Edits to a minibinder against a GNAT acetyltransferase domain

The target was an acetyltransferase (GNAT) domain-containing protein from Haloferacaceae.

Target sequence: MGTSHDADVRPATGGDLVAVMRLLDAAVLEADAAVVSDRIDEGAVLVADGDGRVVGALVLDADADTAHVDAVAVQTERRGRGIGSALVEAAAASVDGDLTAEFDERVRPFYESLGFDVSAADENSENSDRTRLRGRLRGSR

Starting binder sequence: PRRLTKEEFIEAVRRRLEGYEVTLQIEEGPDDEEAPYAAVAEYEENGERRLKYFRSRDLEEDFPVN

Predicted starting complex, target first:
């Protein structure tokens, strides 16, 4: 049974900027307010709106051919309720091409469950034991 | 431990950006936050628009306890 209390996913507007910055900050993600504001203006930020409050956010770095997920953040008390999945699914539906992300092994199951093809990241880090992963979700269009 | 009021938070932000004409977008956070206010300040520096994020936790030192 799916959850019936999920937040509504929508494009962010300028009035969402502080809420988005708060979510990114709480997730310990570095974010420049001017960059996020520009991404909102470009339509590259989605928010999850629960009862009139922004409870999740996703920031895209969108080039002409490929969109990259720069950040996904969900309010701590709301994690595990499918909000992150809803954000990624909406991002995938909003782009004309593939959606990519980079992450460590701890979040691999999340992206695999959404249908991302996962491979080693394209980098020369020969002195690191840590595995960087890249996911790609192929566009249906 | 002293939590800022909204008015004190606004004053602290404007003091940190003294000399600029500042437009603020402010939100109050969830009840479980110890320092509940955050803002983005918009101002002009050397002809360029700037945006800077503040949270009230980081400005509590501007208002020491009695």
């Amino acid at each position: 049974m799916g959850t019936s209390h999920d937040a509504d996913v929508r494009p962010a507007t300028g009035g969402d900027l502080v809420a988005v910055m708060r979510l990114l900050d709480a997730a310990v993600l570095e974010a420049d307010a001017a960059v996020v504001s520009d991404r909102i203006d470009e339509g590259a930020v989605l928010v999850a709106d629960g009862d009139g409050r922004v409870v999740g956010a996703l920031v895209l770095d969108a080039d002409a051919d490929t969109a990259h997920v720069d950040a996904v953040a969900v309010q701590t008390e709301r994690r595990g309720r499918g909000i992150g999945s809803a954000l990624v699914e909406a991002a995938a539906a909003s782009v004309d091409g593939d959606l990519t992300a980079e992450f460590d092994e701890r979040v691999r199951p999340f992206y695999e469950s959404l249908g991302f093809d996962v491979s080693a990241a394209d980098e020369n880090s020969e002195n690191s034991d840590r595995t960087r992963l890249r996911g790609r979700l192929r566009g249906s269009r | 431990p002293r939590r800022l009021t909204k008015e004190e938070f606004i004053e602290a932000v404007r003091r940190r950006l003294e000399g600029y004409e500042v437009t603020l977008q402010i939100e109050e956070g969830p009840d479980d936050e110890e320092a509940p206010y955050a803002a983005v300040a918009e101002y002009e520096e050397n002809g360029e628009r700037r945006l800077k994020y503040f949270r009230s936790r980081d400005l509590e030192e501007d208002f020491p306890v009695n």

Nothing was tested at the bench, so every structure and every effect on binding is a model's prediction.

1. Q25T+I26V+E27L altered the binder's first strand. Gln25 had hydrogen-bonded to the backbone of target Gly14 and lain against Gly15 and Val18, Ile26 had grazed Val18, and Glu27 had touched Val18 and made a backbone hydrogen bond with Arg22. The variant was predicted to lower affinity. Thr25 kept only Val18, Val26 lost contact, and Leu27 met Val18 and Ala19. The missing hydrogen bonds may have mattered, though no edit was isolated.

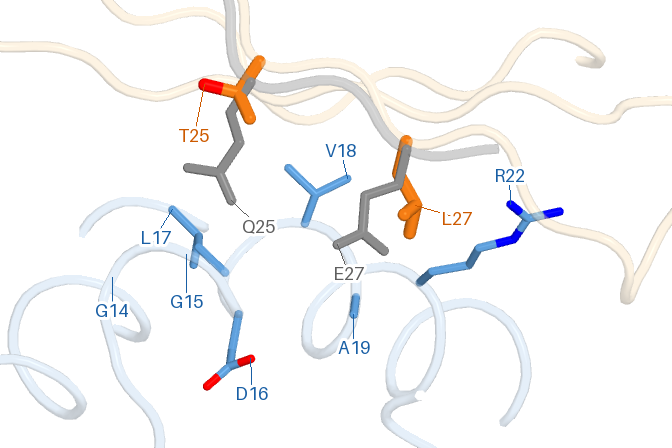
Q25T and E27L near target Gly14, Val18, Ala19 and Arg22, with old side chains gray, new ones orange and target residues blue. Only one of the repeated predictions is pictured each time, with dashes for its possible hydrogen bonds; the text counts only contacts that most of the models share.

2. G29D+A35S+R57A changed two loop positions and one in the binder's second helix. Only Gly29 had reached the target, brushing Arg22. The modelled interaction gained strength, and this variant became the parent sequence. Asp29 formed a salt bridge with Arg22, while Ser35 and Ala57 made no lasting contact. Binder Asp31 also paired with target Arg53, and Glu27 hydrogen-bonded to target Ala19. Charge complementarity probably helped, but the edits share the credit.

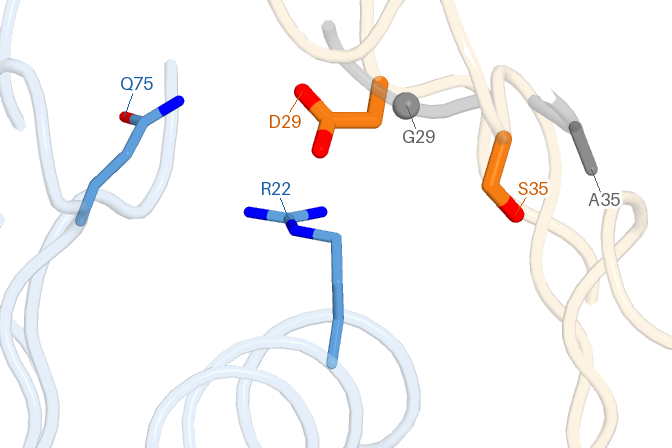
G29D and A35S with target Arg22 and Gln75.

3. Q25I replaced the glutamine that bonded to target Gly14 and touched Val18. It reduced predicted binding. Ile25 retained Val18 but had no side-chain group able to make the hydrogen bond, and binder Glu27 lost hold of target Ala19. A greasy side chain was apparently no substitute for the amide.

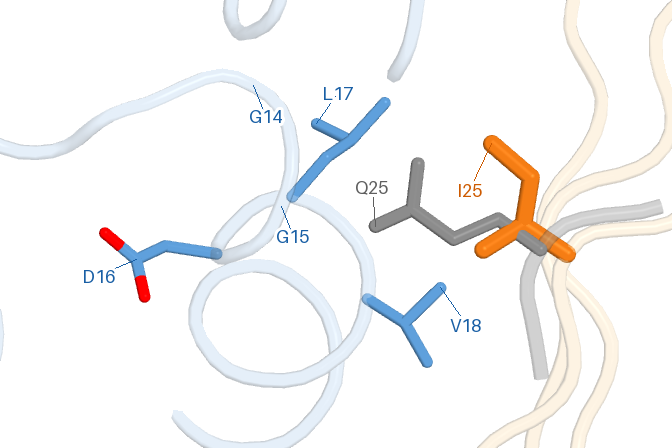
Q25I beside target Gly14, Gly15 and Val18.

4. E27R+A38E+L51R edited each of the binder's three strands. Glu27 had engaged target Val18, Ala19 and Arg22, Ala38 had skimmed Val18, and Leu51 had rested against Ala33 and Ala34. With these edits, the association was expected to weaken greatly. The model could not place the binder reliably, leaving the new contacts unknown. Repulsion between Arg27 and target Arg22, or charge on a nonpolar patch, could have contributed.

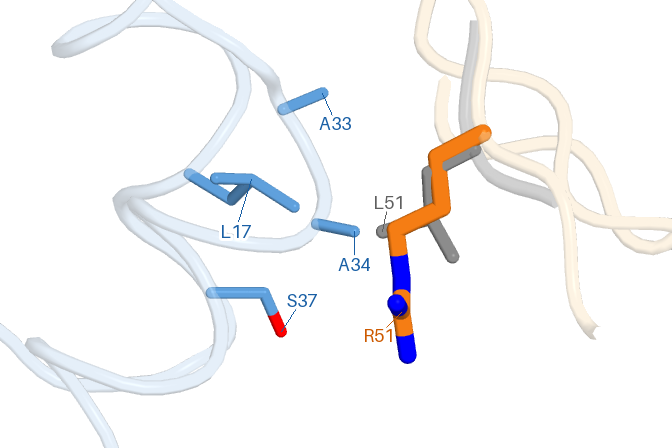
L51R, overlaid on the parent's pose, near target Leu17, Ala33, Ala34 and Ser37.

5. E27A shortened the residue that touched target Val18, hydrogen-bonded to Ala19 and formed a salt bridge with Arg22. The change was computed to be affinity-neutral, and the parent sequence stayed. Ala27 kept only Val18, while binder Gln25 gained a hydrogen bond to that residue's backbone. The glutamate's polar contacts seemed to bring little net benefit.

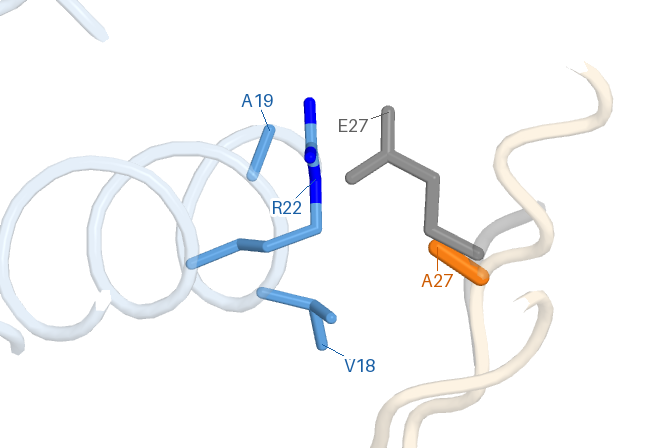
E27A with target Val18, Ala19 and Arg22.

6. L51E exchanged the third-strand leucine lying against target Ala33 and Ala34. The predicted interaction lost much of its strength. Glu51 still met both alanines and added a hydrogen bond to target Ser37. That bond probably could not repay the cost of stripping water from a carboxylate against nonpolar surface.

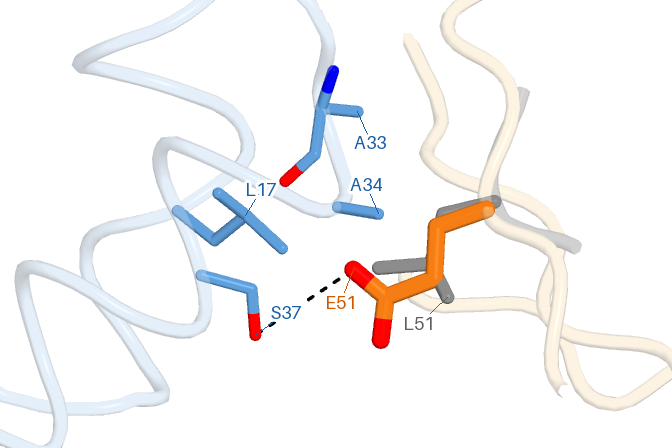
L51E facing target Leu17, Ala33, Ala34 and Ser37.

7. Q25G removed the binder side chain that reached target Gly14 and Val18. Computed binding fell. Gly25 only grazed Val18 and lost the hydrogen bond, as threonine and isoleucine had. This suggested that the position needed glutamine's reach and polar tip, although glycine may also have loosened the strand.

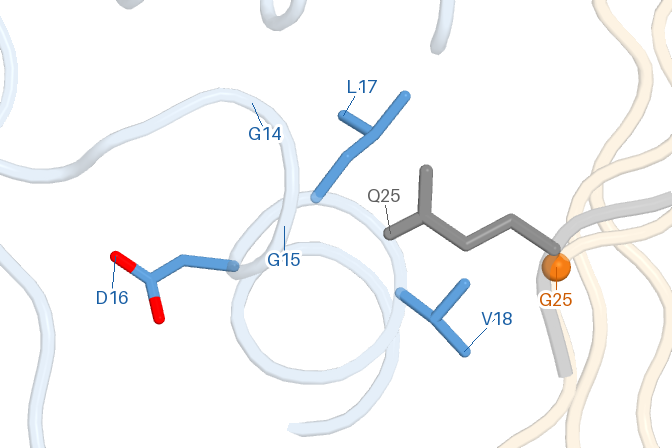
Q25G near target Gly14, Gly15 and Val18.

8. D29Q+D31Q+R49D changed the binder's loop aspartates, which paired with target Arg22 and Arg53 respectively, and third-strand Arg49, which lightly met target Ser37 and Asp38. The model indicated a looser association. Gln29 still lay against Arg22, but both salt bridges vanished, and Gln31 and Asp49 made no stable contact. Lost charge pairing was a plausible cause, though the edits were not separated.

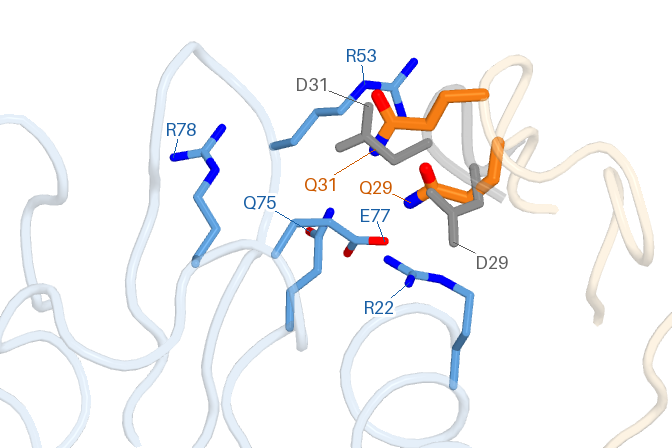
D29Q and D31Q with target Arg22, Arg53, Gln75, Glu77 and Arg78.

9. E27D trimmed one methylene from the binder acid contacting target Val18, Ala19 and Arg22. The edit was predicted to enhance affinity and was carried into the parent sequence. Asp27 still touched Val18 and Ala19, kept the salt bridge and added a backbone hydrogen bond with Arg22. Binder Asp32 replaced Asp29 as another salt-bridge partner of Arg22, and Ser35 and Pro36 made backbone hydrogen bonds with it. The shorter acid perhaps let the loop close around this arginine.

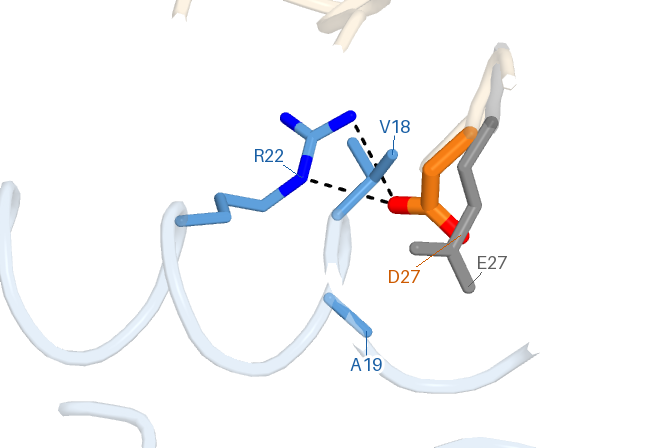
E27D with target Val18, Ala19 and Arg22.

10. T23V+I26L+V65G changed two first-strand residues and one near the binder's C-terminus. Only Ile26 had reached the target, faintly, at Val18. The modelled interaction kept the parent's strength, and the edits were not retained. None of the new residues held a contact. Binder Gln25 slipped off target Gly15, and Asp29 off Arg22, apparently at little cost.

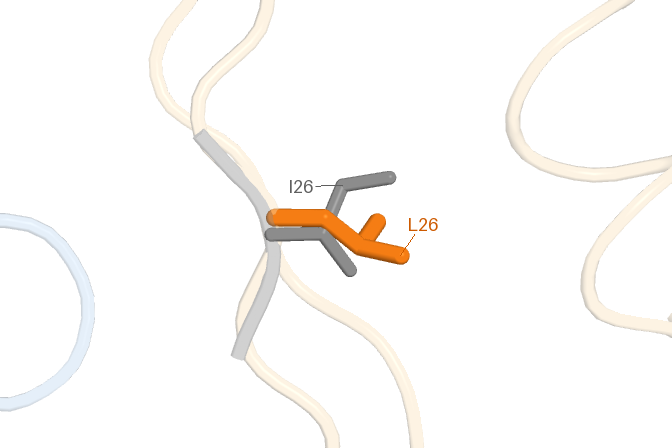
I26L, with no target residue near enough to draw.

11. E34V replaced a binder loop glutamate that had no regular target partner. Predicted binding was essentially unaltered, and the parent sequence stood. Val34 also stayed clear, which probably explained the tolerance. Binder Arg49 gained a hydrogen bond to target Ser37 and a salt bridge with Asp38, without evident benefit.

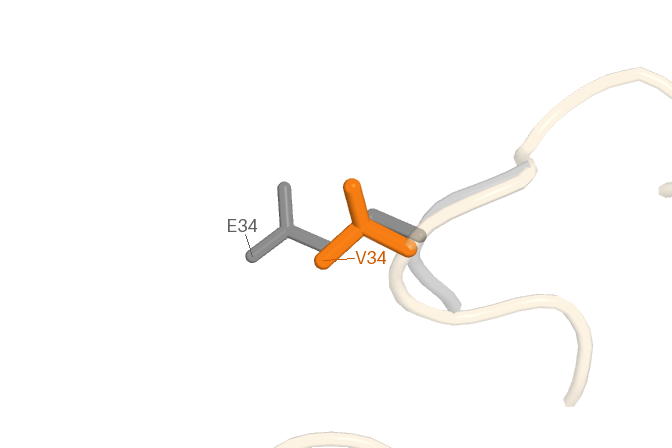
E34V, with no target residue in drawing range.

12. E33P+D58Q+E61G altered one loop residue and two in the binder's second helix, all lacking persistent target contacts. The association was expected to weaken. The replacements made no contacts either, but binder Asp32 and Pro36 let go of target Arg22, and Asp29 switched from target Arg53 to Arg22. Proline may have distorted the loop, although removing three acids could also have mattered.

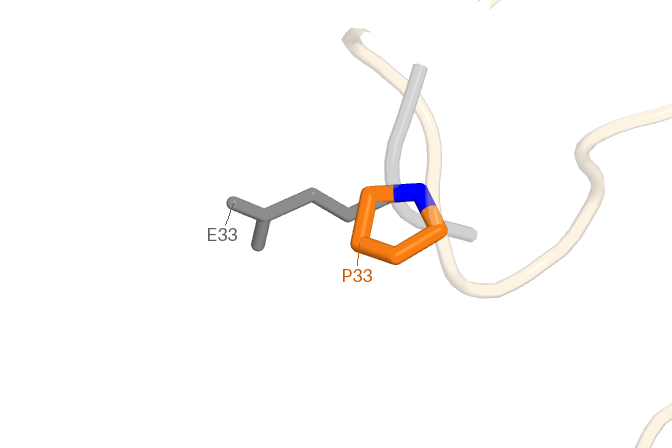
E33P, with no target residue close enough to show.

13. E61G alone changed one of those helix residues, which lay off the interface. It was affinity-neutral in the model and was not kept. Gly61 made no contact, so the previous loss more likely involved E33P, D58Q or the combination.

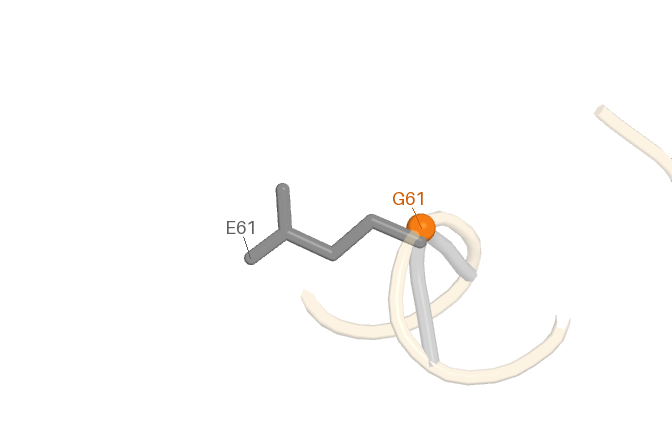
E61G, with no target residue nearby to draw.

14. A39D put an acid into the binder's second strand, where alanine had only brushed target Val18. The computed interaction became far weaker than the parent's. Asp39 still brushed Val18, but binder Gln25 lost its contacts with target Gly14, Gly15 and Val18. Because strand side chains alternate faces, position 39 probably pointed toward the binder's core, where a charge could disturb the sheet.

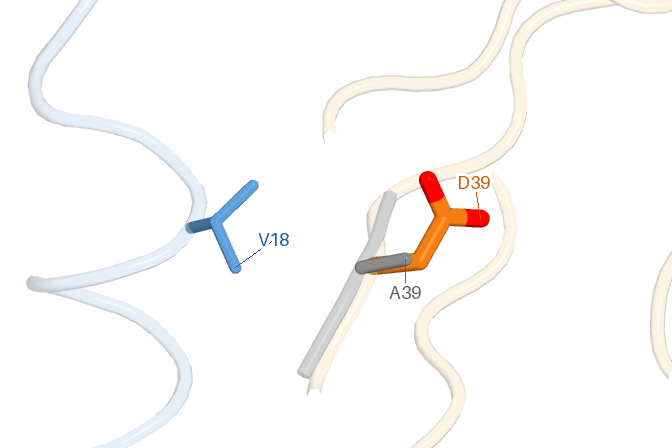
A39D near target Val18.

15. P30F replaced a binder loop proline in marginal contact with target Arg53. It lowered predicted binding. Phe30 found no partner, while binder Gln25 gained a hydrogen bond to the backbone of target Val18. These contacts did not explain the loss, but proline's rigidity may have helped shape the loop.

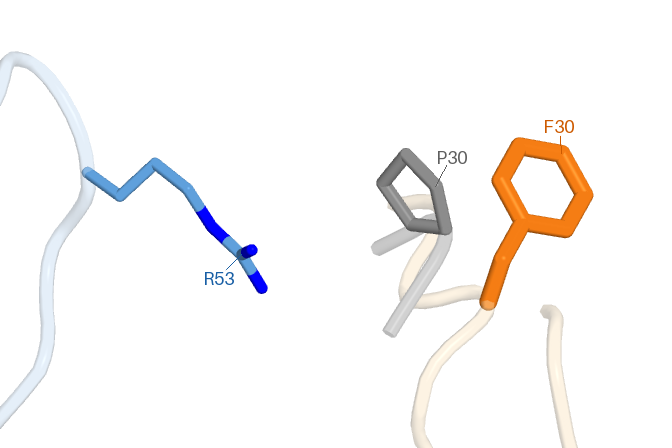
P30F near target Arg53.

16. Y53N exchanged the binder's third-strand tyrosine, which spanned target Met21, Arg22 and Asp25. The association was expected to weaken sharply. Asn53 reached only Met21, and binder Gln25 lost target Gly15, although binder Arg55 settled against Asp25. A small amide probably could not cover the helix surface as the aromatic ring had.

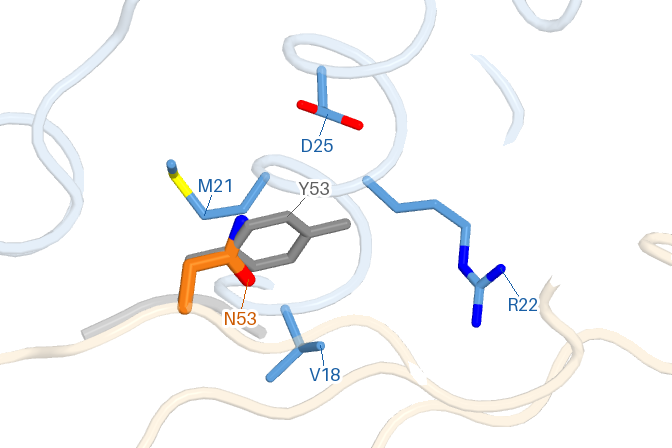
Y53N with target Val18, Met21, Arg22 and Asp25.

17. A38D changed a second-strand alanine lying just within reach of target Val18 and Arg22. The model scored it as affinity-reducing. Asp38 pressed against both and formed a salt bridge with Arg22, but binder Asp32 lost its own bridge, and Asp27 and Ser35 lost their backbone hydrogen bonds with that arginine. The new acid seemed to compete with a better arrangement.

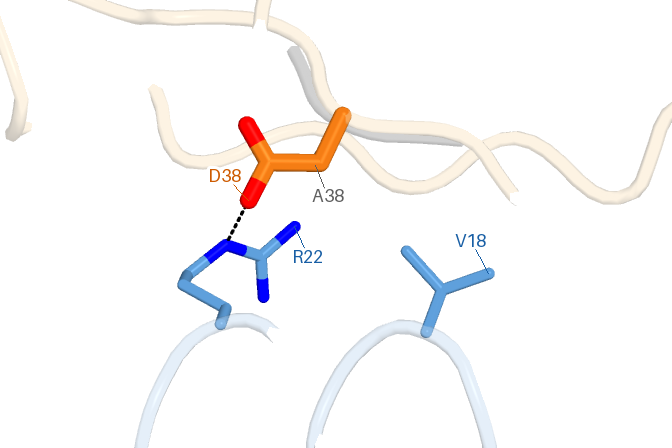
A38D with target Val18 and Arg22.

18. P36I replaced the binder loop proline that made a backbone hydrogen bond with target Arg22. The predicted interaction held its strength, and the parent sequence remained. Ile36 preserved the bond, though binder Asp29 no longer lay against Arg22. A main-chain contact presumably depended little on the side chain.

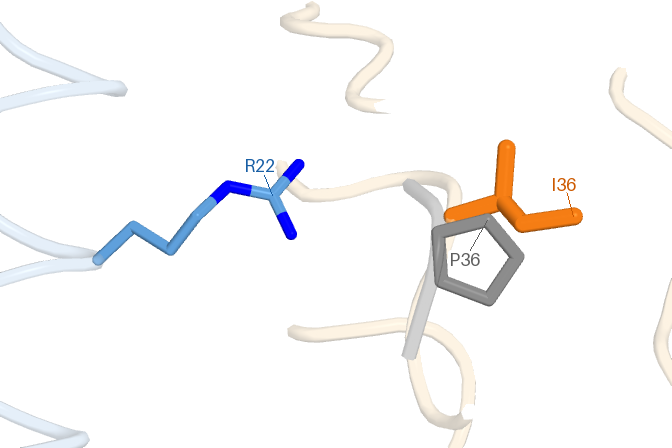
P36I beside target Arg22.

19. I26L+L59F+E61G combined a first-strand edit, where Ile26 skimmed target Val18, with two at helix positions away from the target. Modelled binding was about the same, so the edits were dropped. Leu26 still skimmed Val18, and the others stayed clear. Binder Gln25 traded packing against target Gly15 for a hydrogen bond to its backbone, and Arg49 bonded to target Ser37. These shifts appeared to be minor.

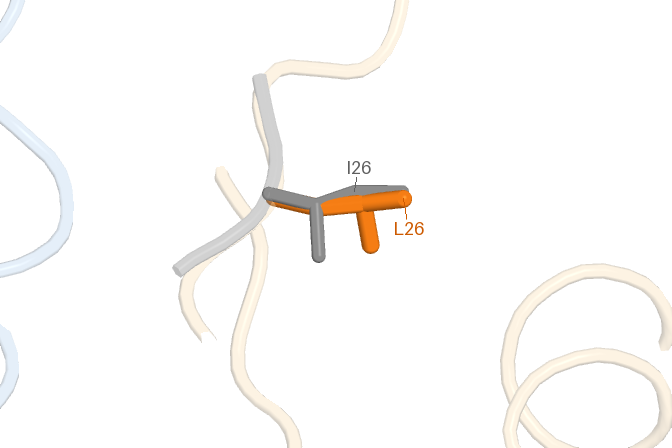
I26L, with no target residue sufficiently close to draw.

The best design overall was variant 9, carrying E27D+G29D+A35S+R57A. It was predicted to bind better than the starting binder, with a confidently modelled interface.

Final binder sequence: PRRLTKEEFIEAVRRRLEGYEVTLQIDEDPDDEESPYAAVAEYEENGERRLKYFRSADLEEDFPVN

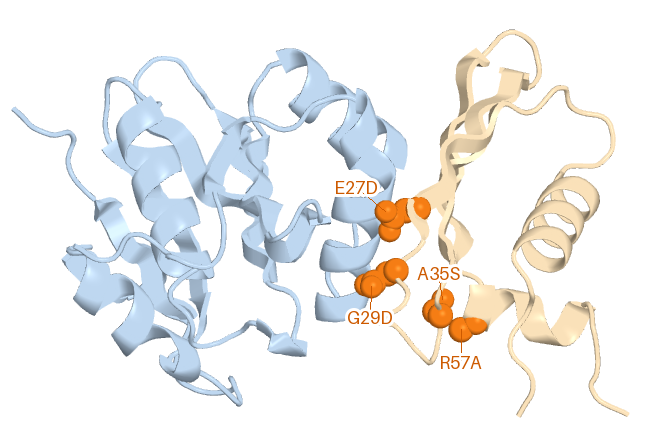
The final complex, with the target pale blue, the binder pale orange and side chains that differ from the start as orange spheres.

The predictions favored a binder sheet laid against the target's helices. It needed an aromatic residue, Tyr53, across target Met21, Arg22 and Asp25, a hydrophobic Leu51 against target Ala33 and Ala34, and the long amide of Gln25 reaching the backbone of target Gly14. Binder Val40 covered target Leu17 and Val18, and Arg55 paired with target Asp25, though neither was varied.

Around target Arg22, the predictions favored well-placed acids: a short Asp27 and the loop's Asp32, supported by backbone hydrogen bonds from positions 35 and 36. Binder Asp29 extended this region to target Arg53 and Gln75. They disfavored charge at binder positions 39 and 51, a competing acid at 38, a small polar residue at 53, and replacing Gln25 or Pro30, while positions 26, 34, 36 and 61 tolerated the changes tried. An added salt bridge or hydrogen bond did not by itself improve predicted binding, particularly when it displaced existing contacts or put charge against nonpolar surface.